# Substitutions in a minibinder against a Yoonia outer membrane protein

The target is an outer membrane protein beta-barrel domain protein from Yoonia: MKTLAAIVTALTLANPLHALDGYGALSGDYALPHEGSSDFLITVLGGVVTTGAPFAFGAEAELGLALGANGDFNTRRLRGVARYDFGTVTAFGAAGVDQFVYDNATDTGVSLGLGGELDLQGSMALRGEFIRSFIRDGDTENTTTTRLGLVYRF

The starting design is a 76-residue minibinder: SLIVKIFTRFAQENKDGLALMVKLLLQYFAAAANNKGGEGDKEMKRLRKQIKELSKTLFANLEKTAAEETAKALAQ

Computed backbone of the complex, before any changes:
């Protein structure tokens, strides 16, 4: 009990000293189901990660809008993220839950993502990512998404 | 690198368009969260059209920036 209390106290005091870094991004997504037609989405996301180097971890939330001709749907994701900073390039992996939202149904699944960010000038980076979504509840096929986005780091 | 030059210039020259895209997407999803039909459906359709047209403009500008920066690199 005393050892656990000491650990909790140390973690509590350390948390104010480890600031979070926030970021937002805007991306274009190309979603390719296993079979059937591809779709293009525009996606906005926000995230926070722990400060520090070379690794950081955090969370992301995103909202995407399909712009394809064959139907309106949108996407929602909430993911945990782990990052490793190699300098001008940062690699990252992400995992979380996905929703594909249609007029009459919401298909729910999980996803894994892998990608990188290349530093641009200022507070900006270019993000590339591959995301595999596994639909667990609904008729949407498992989907691979290729993403290219612009990240702004606060 | 050429990629860094292209995307840095694109972001600088299209700052207002990129900011507008974020605003429109957030308005769309706010409308979606509150929509029970009727006027909400019309608002969402209008916003989707605006988002689609803005995306076409932003991608065209990116292509133009990429072509210009590539031509500069080849002329050196």
């Amino acid at each position: 009990m005393k050892t656990l209390a000491a650990i909790v106290t140390a973690l509590t005091l350390a948390n104010p000293l480890h600031a979070l870094d926030g970021y937002g991004a805007l991306s274009g997504d190309y979603a390719l189901p296993h079979e059937g037609s591809s779709d293009f989405l525009i996606t906005v996301l926000g995230g926070v990660v722990t400060t520090g180097a070379p690794f950081a971890f955090g969370a992301e939330a995103e909202l995407g809008l399909a712009l394809g001709a064959n139907g309106d749907f949108n996407t929602r994701r909430l993911r945990g993220v782990a990052r490793y900073d190699f300098g001008t390039v940062t690699a990252f992996g992400a995992a979380g839950v996905d929703q594909f939202v249609y007029d009459n149904a919401t298909d729910t699944g999980v996803s894994l993502g892998l990608g990188g960010e290349l530093d641009l000038q200022g507070s900006m980076a270019l993000r590339g990512e591959f995301i595999r979504s596994f639909i667990r509840d609904g008729d949407t096929e498992n989907t691979t998404t290729t993403r290219l986005g612009l990240v702004y780091r606060f | 690198s050429l990629i860094v030059k292209i995307f840095t210039r694109f972001a600088q020259e299209n700052k207002d368009g990129l900011a507008l895209m974020v605003k429109l997407l957030l308005q769309y999803f706010a409308a979606a969260a509150n929509n029970k039909g009727g006027e909400g459906d019309k608002e969402m359709k209008r916003l989707r059209k605006q988002i689609k047209e803005l995306s076409k403009t932003l991608f065209a500008n990116l292509e133009k920036t990429a072509a210009e920066e590539t031509a500069k690199a080849l002329a050196q």

The site is a largely hydrophobic stretch of β-strands with an adjoining loop. The binder's first helix lies across the strands, from target Leu118 and Leu120, past Leu150, to Ile42, Val44 and Leu65. Its second helix reaches the target loop bearing Leu67 and Asp72.

All structures and binding effects here are computed rather than measured, and may be mistaken. Each design is made from, and compared with, the template, meaning the best design so far.

## R48N

Judged against the template, the R48N variant's predicted hold on the target is far looser. Binder Arg48, in the second helix, forms a salt bridge with target Asp72, lies against Leu67 and hydrogen-bonds to the backbone of Ala66 and Gly68. With Asn48 the binder sits differently, and this residue meets target Thr108 and Arg136. A short, neutral amide probably cannot secure the loop.

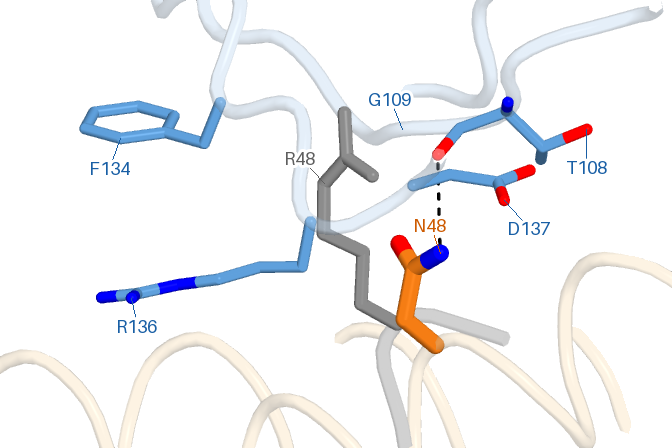
R48N near target Thr108 and Arg136, with the binders superposed, the old side chain gray, the new one orange and target residues blue. Throughout, dashed lines are the polar contacts of just the one model drawn; the text goes by what most predictions agree on, which may be fewer bonds.

## F7D

For the F7D variant, computed affinity falls steeply relative to the template. Binder Phe7, in the first helix, rests on target Leu120, Leu126 and Leu148, whereas Asp7 no longer reaches Leu148. Burying a carboxylate among leucines is likely to be costly, since nothing replaces the water it sheds.

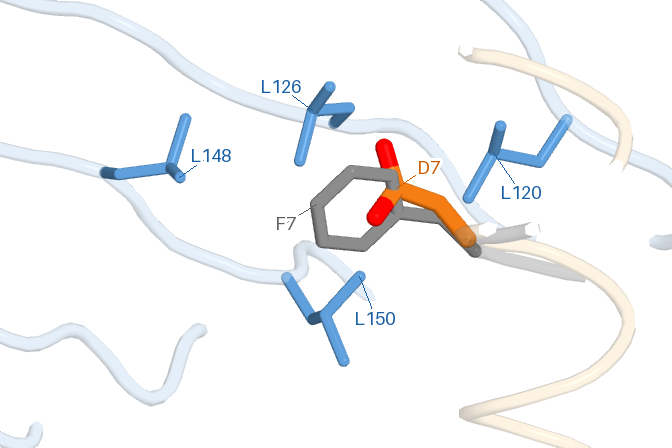
F7D beside target Leu120, Leu126 and Leu148.

## L25F

With L25F, modelled binding comes out much weaker than for the template. Binder Leu25, in the first helix, fits against target Ile42, Val44 and Leu65. Phe25 keeps these partners and adds Thr43 and Gly64, but binder Val22 loses target Leu26 and binder Phe29 loses target Gly64. The ring seems to gain its contacts at its neighbours' expense.

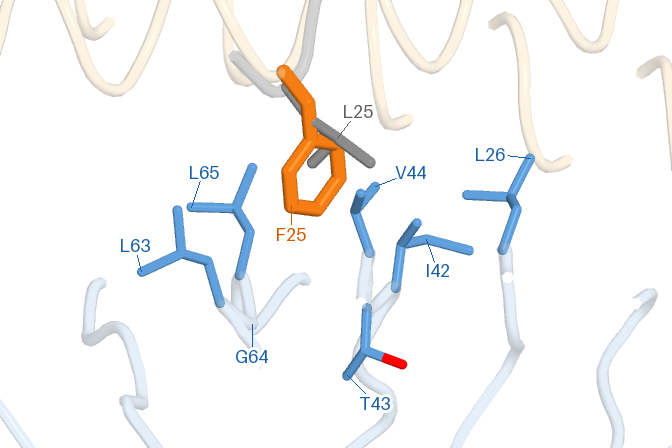
L25F among target Ile42, Val44 and Leu65.

## R48K/T65S

With R48K/T65S, the binder is predicted to bind more tightly, and this design becomes the template. Binder Lys48 exchanges the arginine's polar contacts for a hydrogen bond to the backbone of target Gly71, and lies along Leu65 and Leu67. Binder Lys52 also settles against target Leu67. Lysine retains the positive charge and much of the reach of arginine, which may suit the loop. Binder position 65, in the second helix, has no lasting target contact before or after, so R48K is the likelier cause, although neither substitution is tested alone.

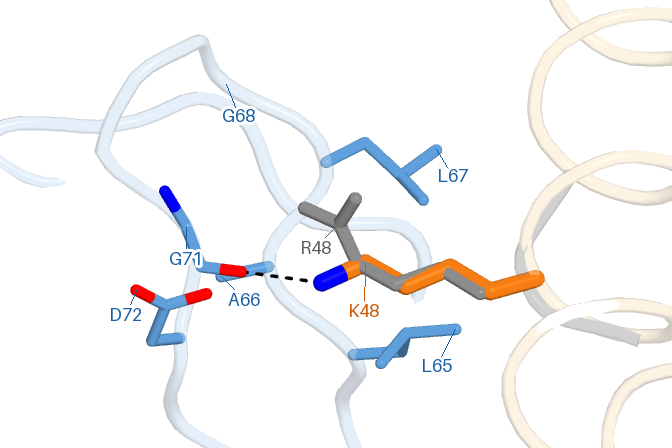
R48K with target Leu65, Leu67, Gly71 and Asp72.

## I51L

The I51L design is expected to be a far looser binder than the template. Binder Ile51, in the second helix, sits against target Leu65 and Leu67, but the variant cannot be placed reliably on the target. Because the two side chains are isomers, the position of the branch may matter more here than hydrophobicity alone.

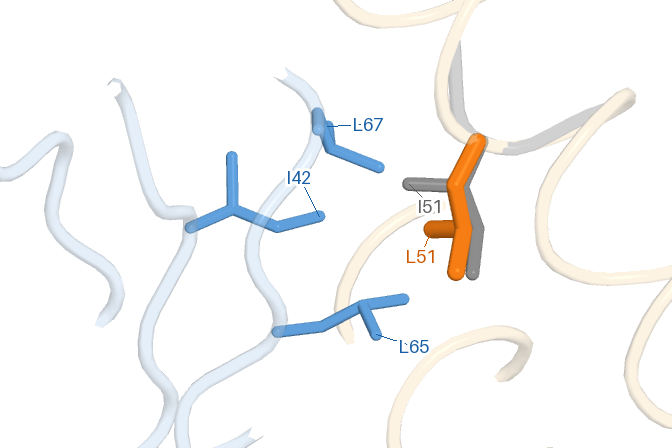
I51L near target Ile42, Leu65 and Leu67.

## L18K/L25Y/F29I/K52E

Introducing L18K/L25Y/F29I/K52E greatly weakens predicted binding. In the template, binder Leu18 covers target Leu150, binder Leu25 and Phe29 share target Leu65, and binder Lys52 meets target Leu67. The variant lies elsewhere: its Lys18 bonds to the backbone of target Leu11, its Tyr25 and Glu52 reach target Val110 and Thr108 respectively, and its Ile29 makes only glancing contact. New charges and altered shapes plausibly spoil the original fit, but their effects cannot be separated.

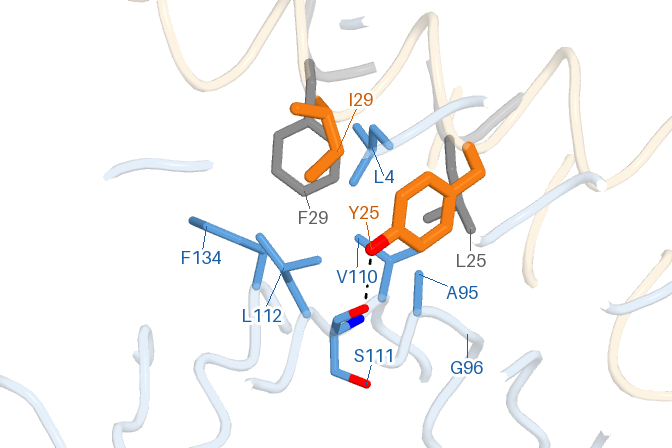
L25Y and F29I, with the binders superposed, near target Ala95, Val110 and Phe134.

## L25A/L26I

Against the template, the L25A/L26I variant's modelled grip is much looser. Binder Ala25 only grazes target Val44, giving up Ile42 and Leu65, while binder position 26 loses its own faint contact with Val44. Further away, binder Val4 parts from target Leu120. Together with L25F, this suggests that position 25 needs an intermediate size, although L26I may contribute.

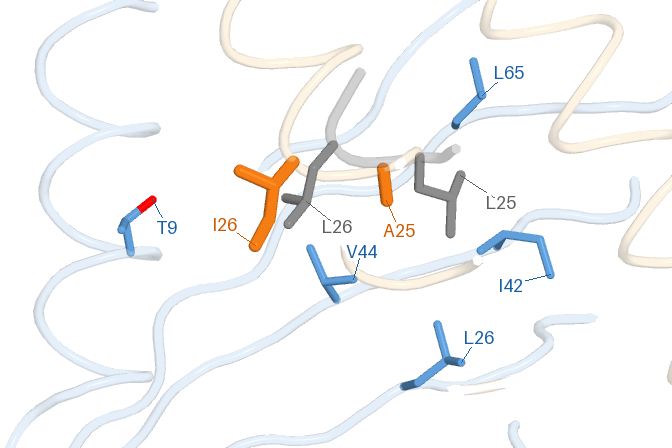
L25A/L26I beside target Ile42, Val44 and Leu65.

## K48H

For the K48H variant, predicted affinity drops far below the template's. Binder Lys48 spans target Leu65 and Leu67 and bonds to Gly71, whereas the histidine variant has no dependable placement. Like asparagine, histidine is shorter and mostly uncharged, which supports the inference that the loop prefers a long cationic side chain.

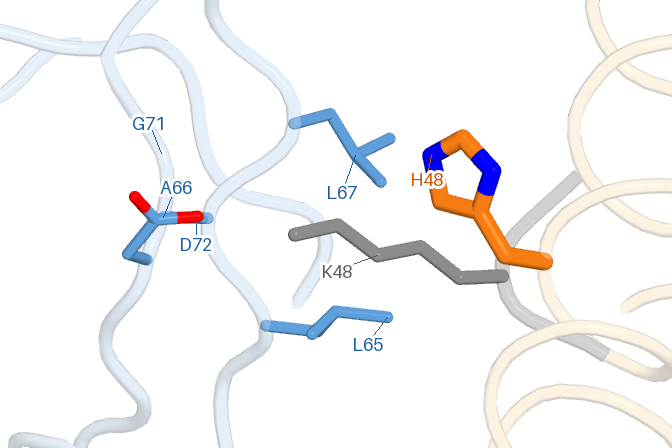
K48H, overlaid on the template's pose, near target Leu67, Gly71 and Asp72.

## L26Y

With L26Y, computed binding is much weaker than for the template. Binder Leu26, at the edge of the first helix's contact face, just brushes target Val44, and Tyr26 finds no stable partner. The bond from binder Lys48 to target Gly71 also disappears. These modest changes do not explain so large a loss.

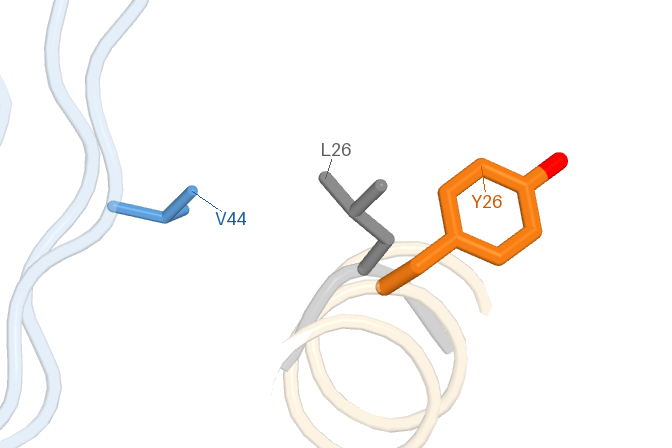
L26Y near target Val44.

## V4W/M21I

With V4W/M21I, the binder is expected to bind far less tightly. Binder Val4, early in the first helix, touches target Leu118 and Leu120. Trp4 leaves Leu118, lies on Leu120 and Gln121, and bonds to the backbone of Asp119. Binder Ile21 keeps methionine's partners, target Leu26 and Ile42, while binder Lys48 loses its bond to target Gly71. Either the bulky indole or the stiffer, branched isoleucine could be responsible.

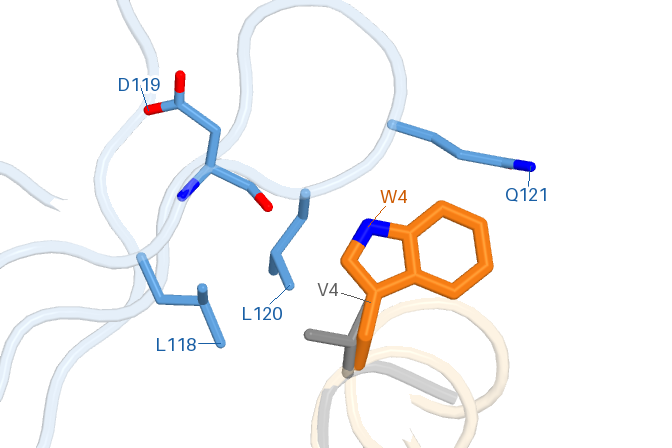
V4W with target Leu118, Asp119, Leu120 and Gln121.

## F59E

The F59E design is predicted to be a tighter binder than the template, and replaces it. Binder Phe59, in the second helix, touches target Phe40 in the starting design, but has no persistent contact after R48K/T65S, and neither does Glu59. The contacts therefore do not explain the gain. Glutamate may simply suit an exposed helical position better.

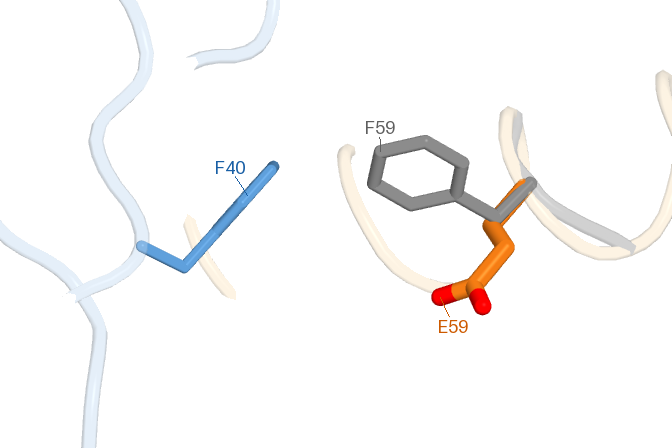
F59E near target Phe40.

## T8L/I51F

Introducing T8L/I51F sharply weakens modelled binding. In the template, binder Thr8 in the first helix meets target Gln121, and binder Ile51 meets target Leu65 and Leu67. The variant has no well-defined bound arrangement. A strict shape requirement at position 51 would agree with I51L, but losing the small polar threonine could also matter.

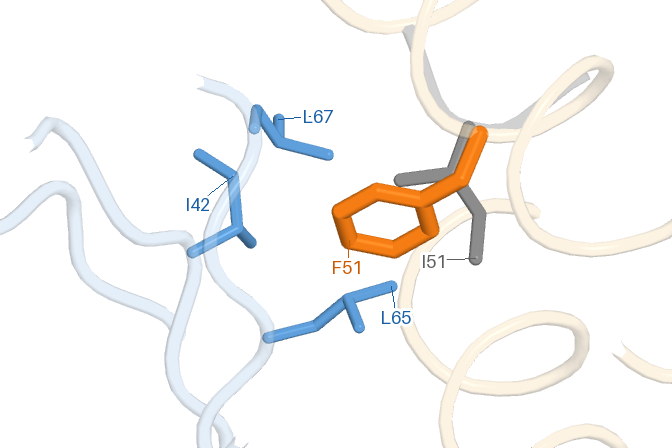
I51F beside target Ile42, Leu65 and Leu67.

## V22F/F29L

Compared with the template, the V22F/F29L variant has a far looser predicted hold. Binder Phe22 keeps valine's contact with target Val44 but trades Leu26 for Thr12. Binder Phe29 covers target Leu63, Gly64, Leu65 and Asn74, of which the replacement leucine retains only Leu63, while picking up Met1. A flat ring may fill the space over the glycine better, though crowding at binder position 22 is also possible.

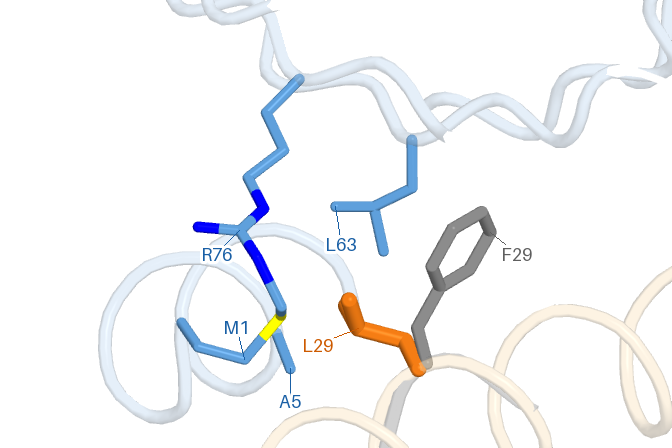
F29L, with the binders superposed, near target Met1 and Leu63.

## M21K/L25P/F29L/K52Q

For the M21K/L25P/F29L/K52Q variant, expected affinity falls far below the template's. Binder Met21, Leu25 and Phe29 form a nonpolar ridge facing target Leu26, Ile42 and Leu65, and binder Lys52 adjoins target Leu67. No trustworthy placement emerges for the variant. Proline tends to break helices and lysine puts a charge on the ridge, so several causes are plausible.

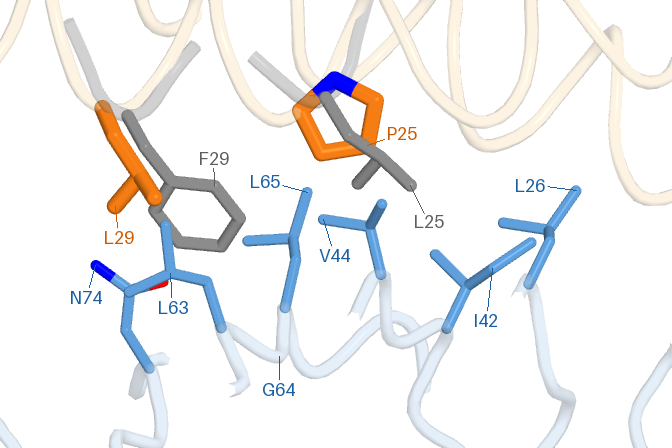
L25P and F29L, overlaid on the template's pose, near target Ile42, Val44 and Leu65.

## V4A/Q12N/K15A/G40Y

With V4A/Q12N/K15A/G40Y, predicted binding comes out stronger than for the template, and all four substitutions are kept. Binder Ala4 only skims target Leu118 and Leu120, where valine fits closely. Binder Asn12 lacks glutamine's hydrogen bond to target Gln121 and lightly touches Gln121 and Met124. Binder positions 15 and 40, in the first and second helices, make no sustained contact before or after. Meanwhile, binder Phe7 gains target Leu150. Smaller side chains may let the first helix settle differently, but no single substitution can be credited.

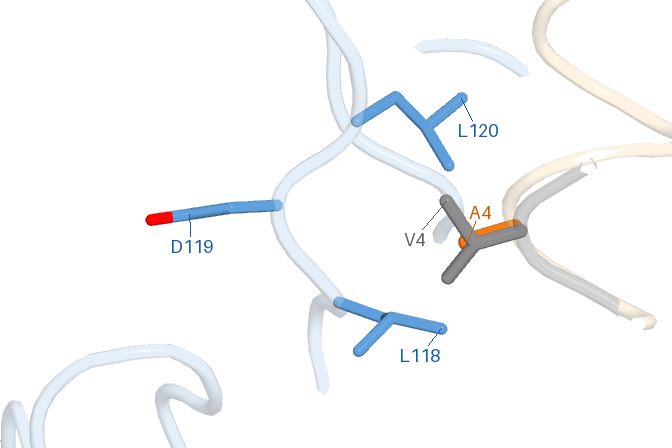
V4A beside target Leu118 and Leu120.

## A4F/M21F/F29T/K52Y

With A4F/M21F/F29T/K52Y, the binder is computed to bind much less tightly. Aromatic rings replace binder Ala4, Met21 and Lys52, which face target Leu118, Ile42 and Leu67 respectively, while threonine removes the ring over target Gly64. The variant's position is too uncertain to assign contacts. Both crowding and lost nonpolar coverage could contribute.

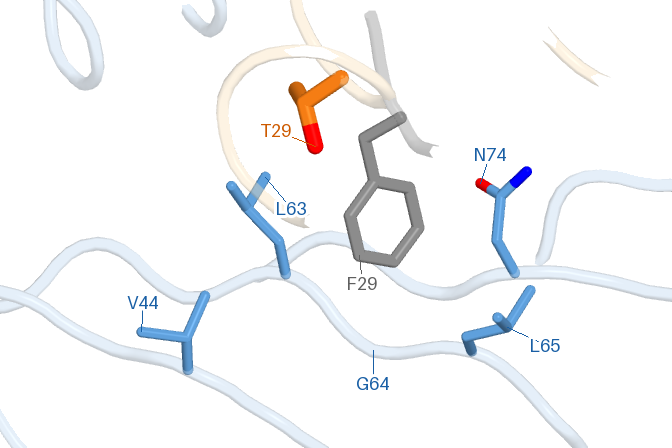
F29T near target Leu63, Gly64, Leu65 and Asn74.

## V4A/Q12N/K15A/G40Y/R48K/F59E/T65S

The best design combines these seven substitutions, has a confidently modelled interface and is predicted to bind far better than the starting design.

Its sequence is: SLIAKIFTRFANENADGLALMVKLLLQYFAAAANNKGGEYDKEMKRLKKQIKELSKTLEANLEKSAAEETAKALAQ

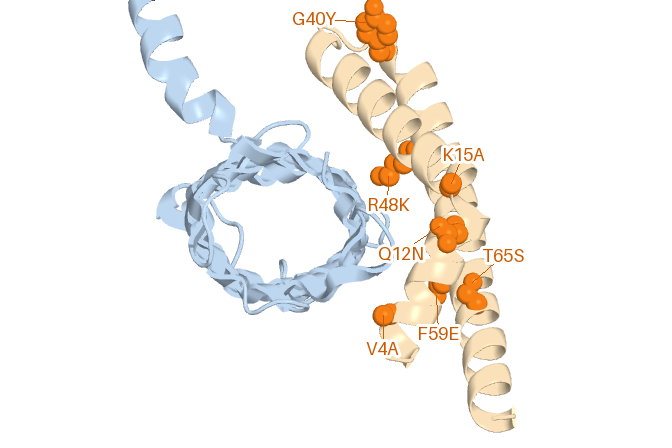
The final complex, with the target pale blue, the binder pale orange and side chains that differ from the start as orange spheres.

The predictions favor a closely fitted hydrophobic face on the first helix. Binder Phe7, Phe10 and Leu18 gather around target Leu150, while binder Met21, Val22, Leu25, Tyr28 and Phe29 cover the patch formed by target Leu26, Ile42, Val44 and Leu65. Single substitutions support a nonpolar residue at binder position 7 and leucine over phenylalanine at 25. The case for methionine at 21, an aromatic ring at 29 and a small residue at 4 rests on combined changes.

On the second helix, they favor isoleucine at 51 and a long, positive side chain at 48. In the final model, binder Lys48 pairs with target Asp72 and bonds to the backbone of Ala66 instead of Gly71, so reaching the loop seems more important than any particular hydrogen bond. Glutamate is favored at binder position 59, outside the interface. The predictions argue against charge on the nonpolar face, shorter residues at 48, and extra aromatic bulk within or beside the existing packing.